# Tuning a minibinder against a Nocardia DUF4254 protein

The target is a DUF4254 domain-containing protein from Nocardia terpenica. Its binding site is mostly helical, with aliphatic and aromatic side chains interspersed with histidines, threonines and a few acids. The binder is a 65-residue helical miniprotein.

Target sequence: MCAHPLADWAYQLVVLHERSVPTVVEGNEIGCERVDLIRTIDTWTKRQAPQHRNGSALHTESLGSVVDRIAAAHVHAVHMLMTRPVAHACVHAAWHHLAELTDAYTDLVTEVCNGHRRLPDLDHLLR

Starting binder: MSDYEEIKKELIDRLPSKEIKKLLEEGKITPTKAFIMQIAYVLYKAFGDEEYDDEELIEYFLERN

Backbone model:
Amino acid sequence: MCAHPLADWAYQLVVLHERSVPTVVEGNEIGCERVDLIRTIDTWTKRQAPQHRNGSALHTESLGSVVDRIAAAHVHAVHMLMTRPVAHACVHAAWHHLAELTDAYTDLVTEVCNGHRRLPDLDHLLR
Amino acid sequence: MSDYEEIKKELIDRLPSKEIKKLLEEGKITPTKAFIMQIAYVLYKAFGDEEYDDEELIEYFLERN
Repeated sequence: MCAHPLADWAYQLVVLHERSVPTVVEGNEIGCERVDLIRTIDTWTKRQAPQHRNGSALHTESLGSVVDRIAAAHVHAVHMLMTRPVAHACVHAAWHHLAELTDAYTDLVTEVCNGHRRLPDLDHLLR
Repeated sequence: MSDYEEIKKELIDRLPSKEIKKLLEEGKITPTKAFIMQIAYVLYKAFGDEEYDDEELIEYFLERN
């Protein structure tokens, strides 16, 4: 069924962040599910990534963590759009930030694919 | 409205797929859907089997309602 699991995992992260917007209902289960999805993305990426070149730069954040951060920024941007006048500076700032993260994500993936950058282990990031 | 169109344009300028750009510009997908499609598109083009062309990936995502 799932020929494109990354779209499913990214969508599930968005759903989890949407559920966490009302902080009253936030629980350990949402956090655990986010961690599991991050791990899943990282595991898939490590199995797919080419061998990096000698001297490649180490990126400070795992790819799954970057996708999770982008999902959170997206949910925040939508929330701002829905709860504020569209001309409000916070709305524009939220969407601009999402755009910047999306650009950084695209650049990161390109550099990892080219072997010019390598991704950290999840355990290293959790220190 | 003009601020929303400015936000859409900024997102559109960052999409790597001409087809996703076209769908968003035409209002056929939401910014949320375009964003998710972009995440998946970038990773599959970089690390996937390269058997998925742009149209196949986009059709897959559009069929998931």

All structures and outcomes here come from computation, and none has been measured. Each design is compared with the parent sequence, meaning the best binder so far. Swapped residues always belong to the binder, and the residues they touch to the target.

## 1. Position 42

We begin with phenylalanine in place of Val42, which sits in helix 3 against target Tyr105 and Val109. The predicted effect is unfavorable, so valine stays. The binder has no reliable modelled placement, perhaps because the ring cannot fit where valine does.

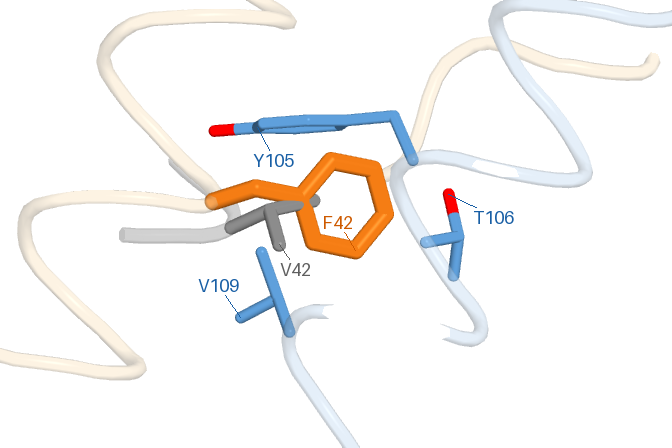
Phenylalanine (orange) in place of Val42 (gray), with target Tyr105, Thr106 and Val109 in blue. Dashes in these pictures mark polar contacts in a single prediction; the text counts only contacts that most of the models share.

## 2. Positions 38, 43 and 64

Next come histidine in place of Gln38, alanine in place of Leu43 and phenylalanine in place of Arg64. In helix 3, Gln38 grazes target Thr102, while Leu43 contacts Leu6, Leu63, Tyr105 and Val109. The loop residue Arg64 forms a salt bridge with Asp8.

If we introduce all three, we see tighter predicted binding, and this becomes the parent sequence. His38 meets Thr102 and hydrogen-bonds to Thr106, Ala43 touches Trp44, and Phe64 brushes Ala7 and Tyr11. The new hydrogen bond may help, but no swap is isolated.

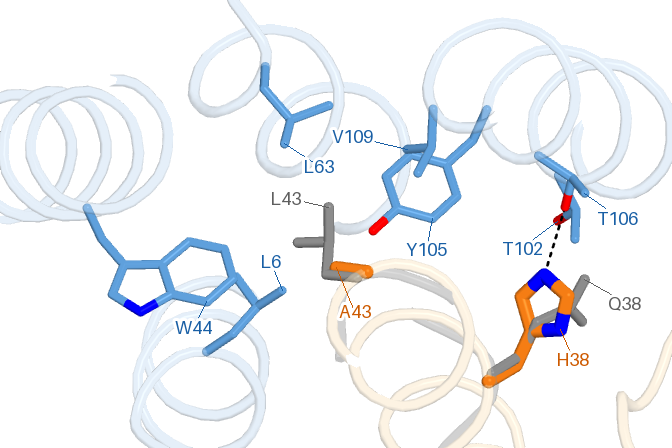
Alanine in place of Leu43 and histidine in place of Gln38, with target residues including Leu6, Trp44, Thr102 and Thr106.

## 3. Positions 35, 40, 42 and 54

This design has isoleucine in place of Phe35, leucine in place of Ala40, aspartate in place of Val42 and glutamate in place of Asp54. Phe35 contacts target Ile70, His74 and Leu98; Ala40 meets Ala7; and Val42 touches Tyr105, Thr106 and Val109. Asp54 has no consistent partner.

The modelled interface is plausibly less stable, and the swaps are dropped. No dependable complex emerges. Burying a charge at position 42 is one suspect, and crowding at 40 another.

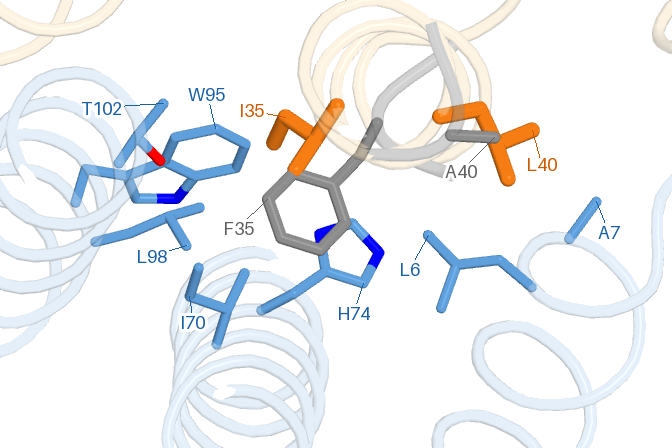
Isoleucine in place of Phe35 and leucine in place of Ala40, with target residues including Ala7, Ile70, His74 and Leu98.

## 4. Positions 3, 4, 31 and 60

Here we have glutamate in place of Asp3, arginine in place of Tyr4, phenylalanine in place of Pro31 and phenylalanine in place of Tyr60. The old residues respectively touch target Val86, rest on Leu81, graze His74, and contact His4 with a hydrogen bond to its backbone.

The variant is predicted to enhance affinity and is carried forward. Phe31 reaches His74, Val78 and Trp95, and Arg4 hydrogen-bonds to the Leu81 backbone. Glu3 keeps Val86, while Phe60 keeps His4 without the hydrogen bond. Extra nonpolar burial at 31 is a plausible contributor.

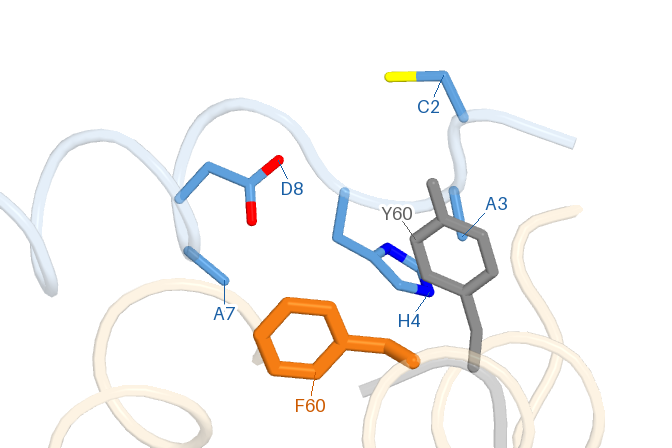
Phenylalanine in place of Tyr60, with target residues including Cys2, His4 and Ala7.

## 5. Positions 7, 43 and 57

Now take leucine in place of Ile7, methionine in place of Ala43 and methionine in place of Leu57. Ile7 lies against target His92 and Trp95, Ala43 meets Trp44, and Leu57 skims His4.

The prediction reads as probably neutral, so the parent sequence stands. Met43 adds Leu6, Leu63 and Val109, but Leu7 loses Trp95 and Met57 has no lasting contact. Gains and losses may cancel.

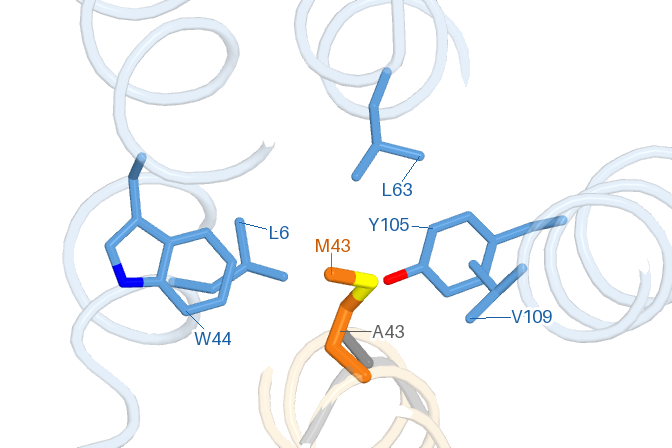
Methionine in place of Ala43, with target Leu6, Trp44, Leu63, Tyr105 and Val109.

## 6. Position 57

Lysine goes in place of Leu57, the helix 4 residue that skims target His4. It has essentially no predicted effect and is not kept. Lysine touches His4 just as lightly, suggesting a peripheral position with room for a charge.

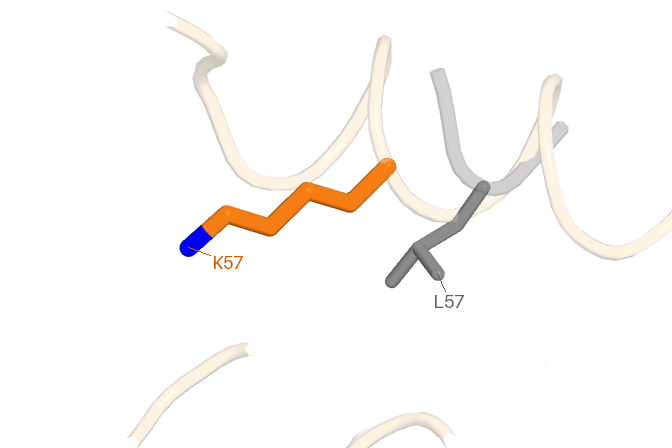
Lysine in place of Leu57, with the old binder overlaid on the new pose and no target residue near enough to draw.

## 7. Positions 4, 11 and 44

The swaps are glutamine in place of Arg4, phenylalanine in place of Leu11 and phenylalanine in place of Tyr44. Arg4 engages target Leu81 and Val86; Leu11 contacts Trp95, Leu98 and Ala99; and Tyr44 meets His4 and Trp44.

With these introduced, predicted binding holds steady, and the parent sequence remains. Gln4 retains Leu81 without the hydrogen bond, Phe11 trades Ala99 for Thr102, and Phe44 keeps only His4. The lost contacts seem dispensable in this combination.

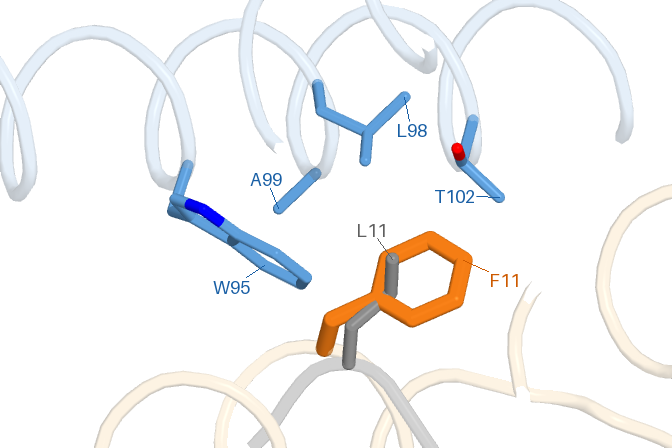
Phenylalanine in place of Leu11, with target Trp95, Leu98, Ala99 and Thr102.

## 8. Positions 4, 11, 28 and 35

This design puts tyrosine in place of Arg4, isoleucine in place of Leu11, glutamate in place of Lys28 and isoleucine in place of Phe35. Arg4 and Leu11 start as above, Lys28 is a loop residue without a regular partner, and Phe35 contacts target Ile70, His74 and Leu98.

The computed interface is plausibly as stable as before, and nothing is adopted. Tyr4 rests on Leu81, Ile11 keeps leucine's partners, Glu28 stays clear, and Ile35 only grazes Ile70 and His74. Isoleucine at 35 is therefore unlikely to explain design 3 alone.

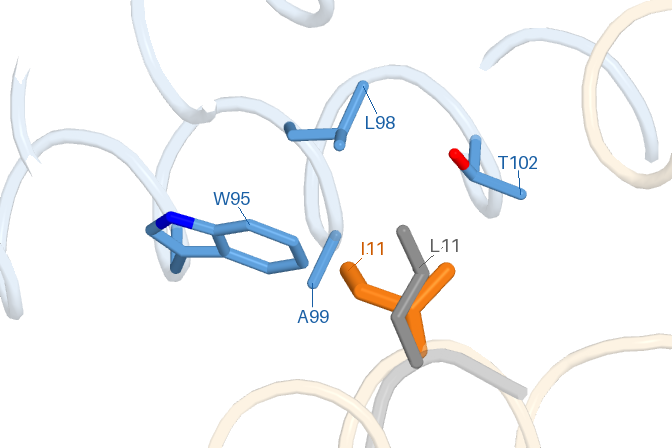
Isoleucine in place of Leu11, with target Trp95, Leu98, Ala99 and Thr102.

## 9. Positions 3, 48 and 57

Consider phenylalanine in place of Glu3, alanine in place of Gly48 and valine in place of Leu57. Glu3 touches target Val86, Gly48 sits in a loop with no persistent contact, and Leu57 skims His4.

This variant is predicted to reduce affinity and is set aside. With no trustworthy pose, contacts cannot explain why. The loop may need glycine's flexibility, or valine may suit helix 4 poorly.

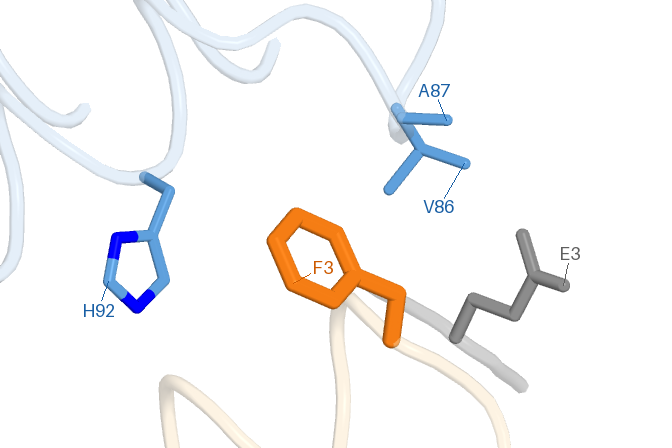
Phenylalanine in place of Glu3, with target Val86, Ala87 and His92.

## 10. Positions 11, 36 and 46

Next are tryptophan in place of Leu11, leucine in place of Ile36 and methionine in place of Ala46. Leu11 sits on target Trp95, Leu98 and Ala99; Ile36 on Ala7, Ala10, Tyr11 and Val14; and Ala46 on Cys113.

The computed verdict is probably neutral, leaving the parent sequence unchanged. Trp11 adds a hydrogen bond to Thr102 and Met46 adds Val109 and Thr110, but Leu36 loses Ala7 and Val14. Binder Phe31 also leaves His74, so the larger side chains may merely redistribute packing.

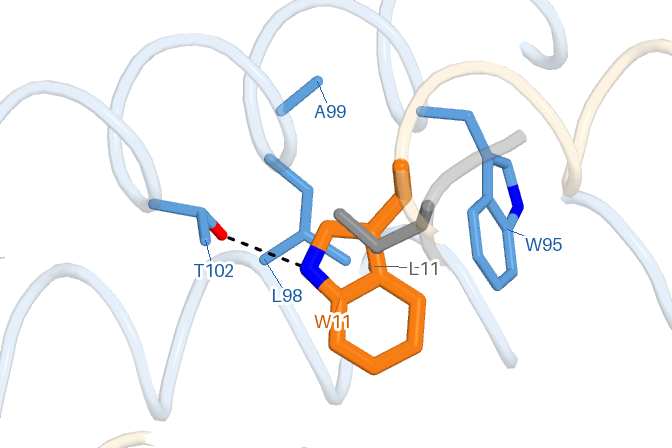
Tryptophan in place of Leu11, with target Trp95, Leu98, Ala99 and Thr102.

## 11. Position 11

Phenylalanine in place of Leu11 now appears alone, facing target Trp95, Leu98 and Ala99. There is no appreciable predicted effect, so leucine stays. The ring keeps those partners and adds Thr102, while binder Thr32 loses its packing against His74. This patch apparently accepts hydrophobic residues of several sizes.

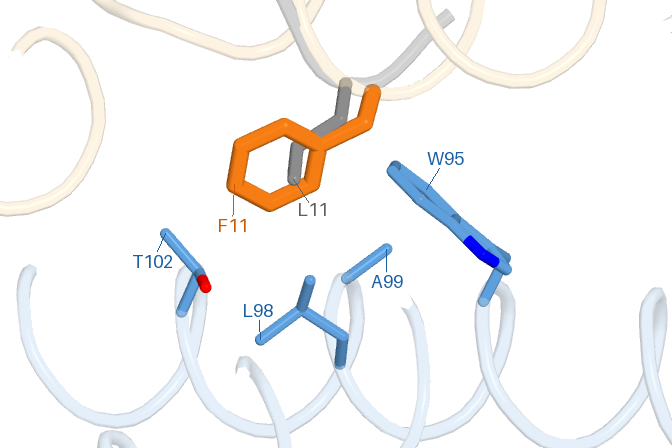
Phenylalanine in place of Leu11, with target Trp95, Leu98, Ala99 and Thr102.

## 12. Positions 6, 13 and 38

We have lysine in place of Glu6, asparagine in place of Asp13 and asparagine in place of His38. The two helix 1 acids make no sustained target contact, and His38 now only brushes Thr102 and Thr106.

Introducing these gives tighter predicted binding and a new parent sequence. Lys6 and Asn13 remain off the interface, and Asn38 just grazes Thr102. The contacts do not explain the gain, though reduced negative charge might matter.

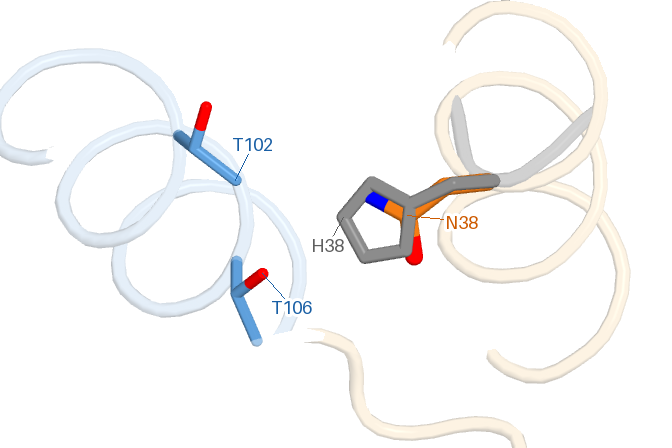
Asparagine in place of His38, with target Thr102 and Thr106.

## 13. Positions 9, 10 and 64

This design carries glutamine in place of Lys9, isoleucine in place of Glu10 and methionine in place of Phe64. Neither helix 1 residue has a regular partner, while Phe64 lies against target Ala7 and Tyr11.

The modelled interface is plausibly more stable, and all three are kept. Ile10 now contacts Trp95 and His96, Gln9 stays clear, and Met64 retains Ala7. Covering those rings with a nonpolar side chain is an attractive explanation, though untested alone.

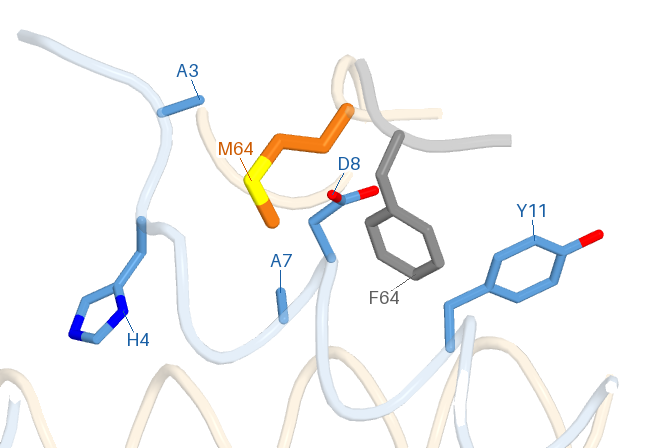
Methionine in place of Phe64, with target residues including Ala7, Asp8 and Tyr11.

## 14. Position 61

Valine goes in place of Phe61, a helix 4 residue in faint contact with target His4. The swap is predicted to enhance affinity and joins the parent sequence. Val61 only brushes Ala7, but contacts shift elsewhere: binder Phe31 gains Leu81 and binder Ile39 gains Val67, while binder Leu11 loses Leu98 and Thr102. Removing the ring may let the binder settle differently.

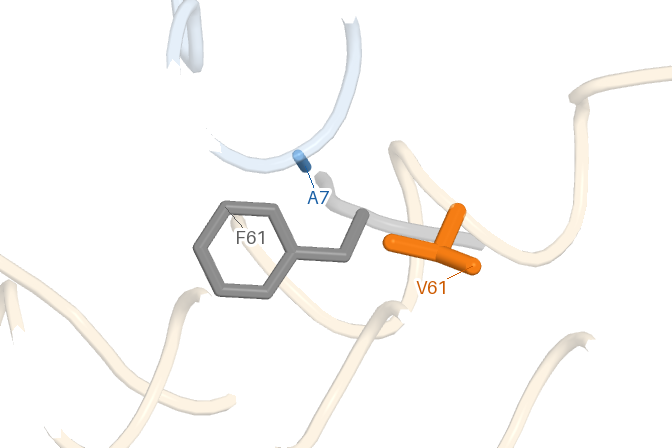
Valine in place of Phe61 near target Ala7, with the old binder overlaid on the new pose.

## 15. Positions 14, 35 and 36

Now come glycine in place of Arg14, isoleucine in place of Phe35 and leucine in place of Ile36. Arg14 contacts target Ala99 and Thr102 and forms a salt bridge with Asp103. Phe35 covers Val14, Ile70, Ala71 and His74, and Ile36 meets Ala7 and Tyr11.

The prediction points to a far worse binder, and the swaps are discarded. Gly14 scarcely reaches Asp103, Ile35 contacts His74 and Leu98, and Leu36 contacts Ala10 and Tyr11. Both helix 3 swaps appeared separately in neutral designs, so glycine may destabilize helix 1, or the neighboring swaps may be costly together.

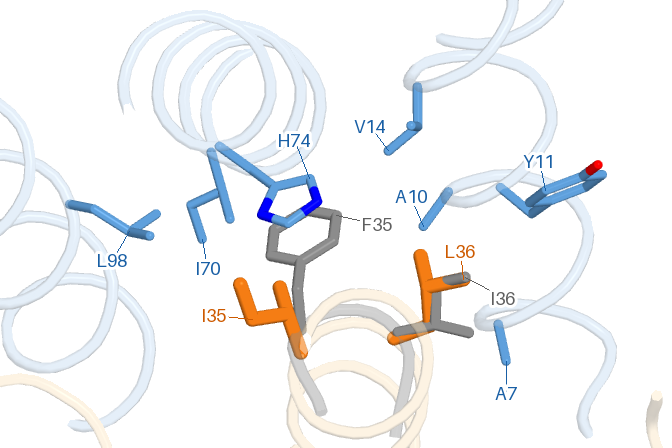
Isoleucine in place of Phe35 and leucine in place of Ile36, with target residues including Tyr11, Val14, Ile70 and His74.

## 16. Position 14

Serine goes in place of Arg14, which touches target Ala99 and Thr102 and pairs with Asp103. The predicted effect is favorable, and serine is kept. It holds Ala99 and Thr102 without the salt bridge, so losing that bridge is unlikely to explain design 15. A compact side chain may simply fit better.

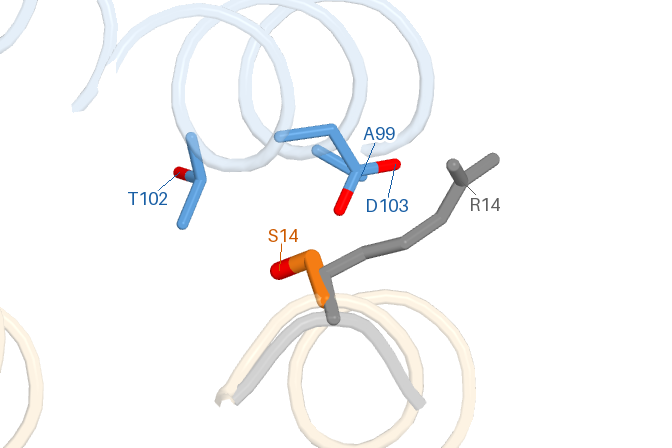
Serine in place of Arg14, with target Ala99, Thr102 and Asp103.

## What this target wants

Design 16 is the best overall. It combines the swaps from designs 2, 4, 12, 13, 14 and 16, has a confidently modelled interface, and is predicted to be far better than the start.

Final binder: MSEREKIKQILINSLPSKEIKKLLEEGKITFTKAFIMNIAYVAYKAFGDEEYDDEELIEFVLEMN

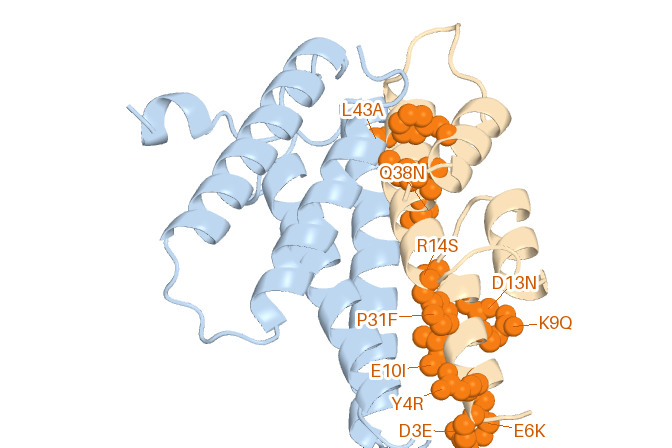
The final complex, with the target pale blue, the binder pale orange and side chains that differ from the start as orange spheres.

The predictions favor a largely hydrophobic face on binder helix 3. Phe31 lies against target Leu81 and Trp95, Phe35 against Ile70 and His74, Ile36 against Ala7 and Tyr11, and Val42 against Tyr105 and Val109. Alanine suffices at 43. Binder Ile39 and Phe47 pack broadly and Thr32 hydrogen-bonds to target His74, although these three are never varied.

On helix 1, the favored pattern is nonpolar residues at 7, 10 and 11 around target Trp95, with serine at 14. Toward the binder's C terminus, valine is preferred to phenylalanine at 61, while Phe60 and Met64 cover the region around target Ala7.

Extra bulk at binder position 11 brings no predicted gain. The predictions argue against phenylalanine at 42 and, less certainly because the swaps come in groups, against a charge at 42, glycine at 14 alongside changes at 35 and 36, and the combination of Phe3, Ala48 and Val57.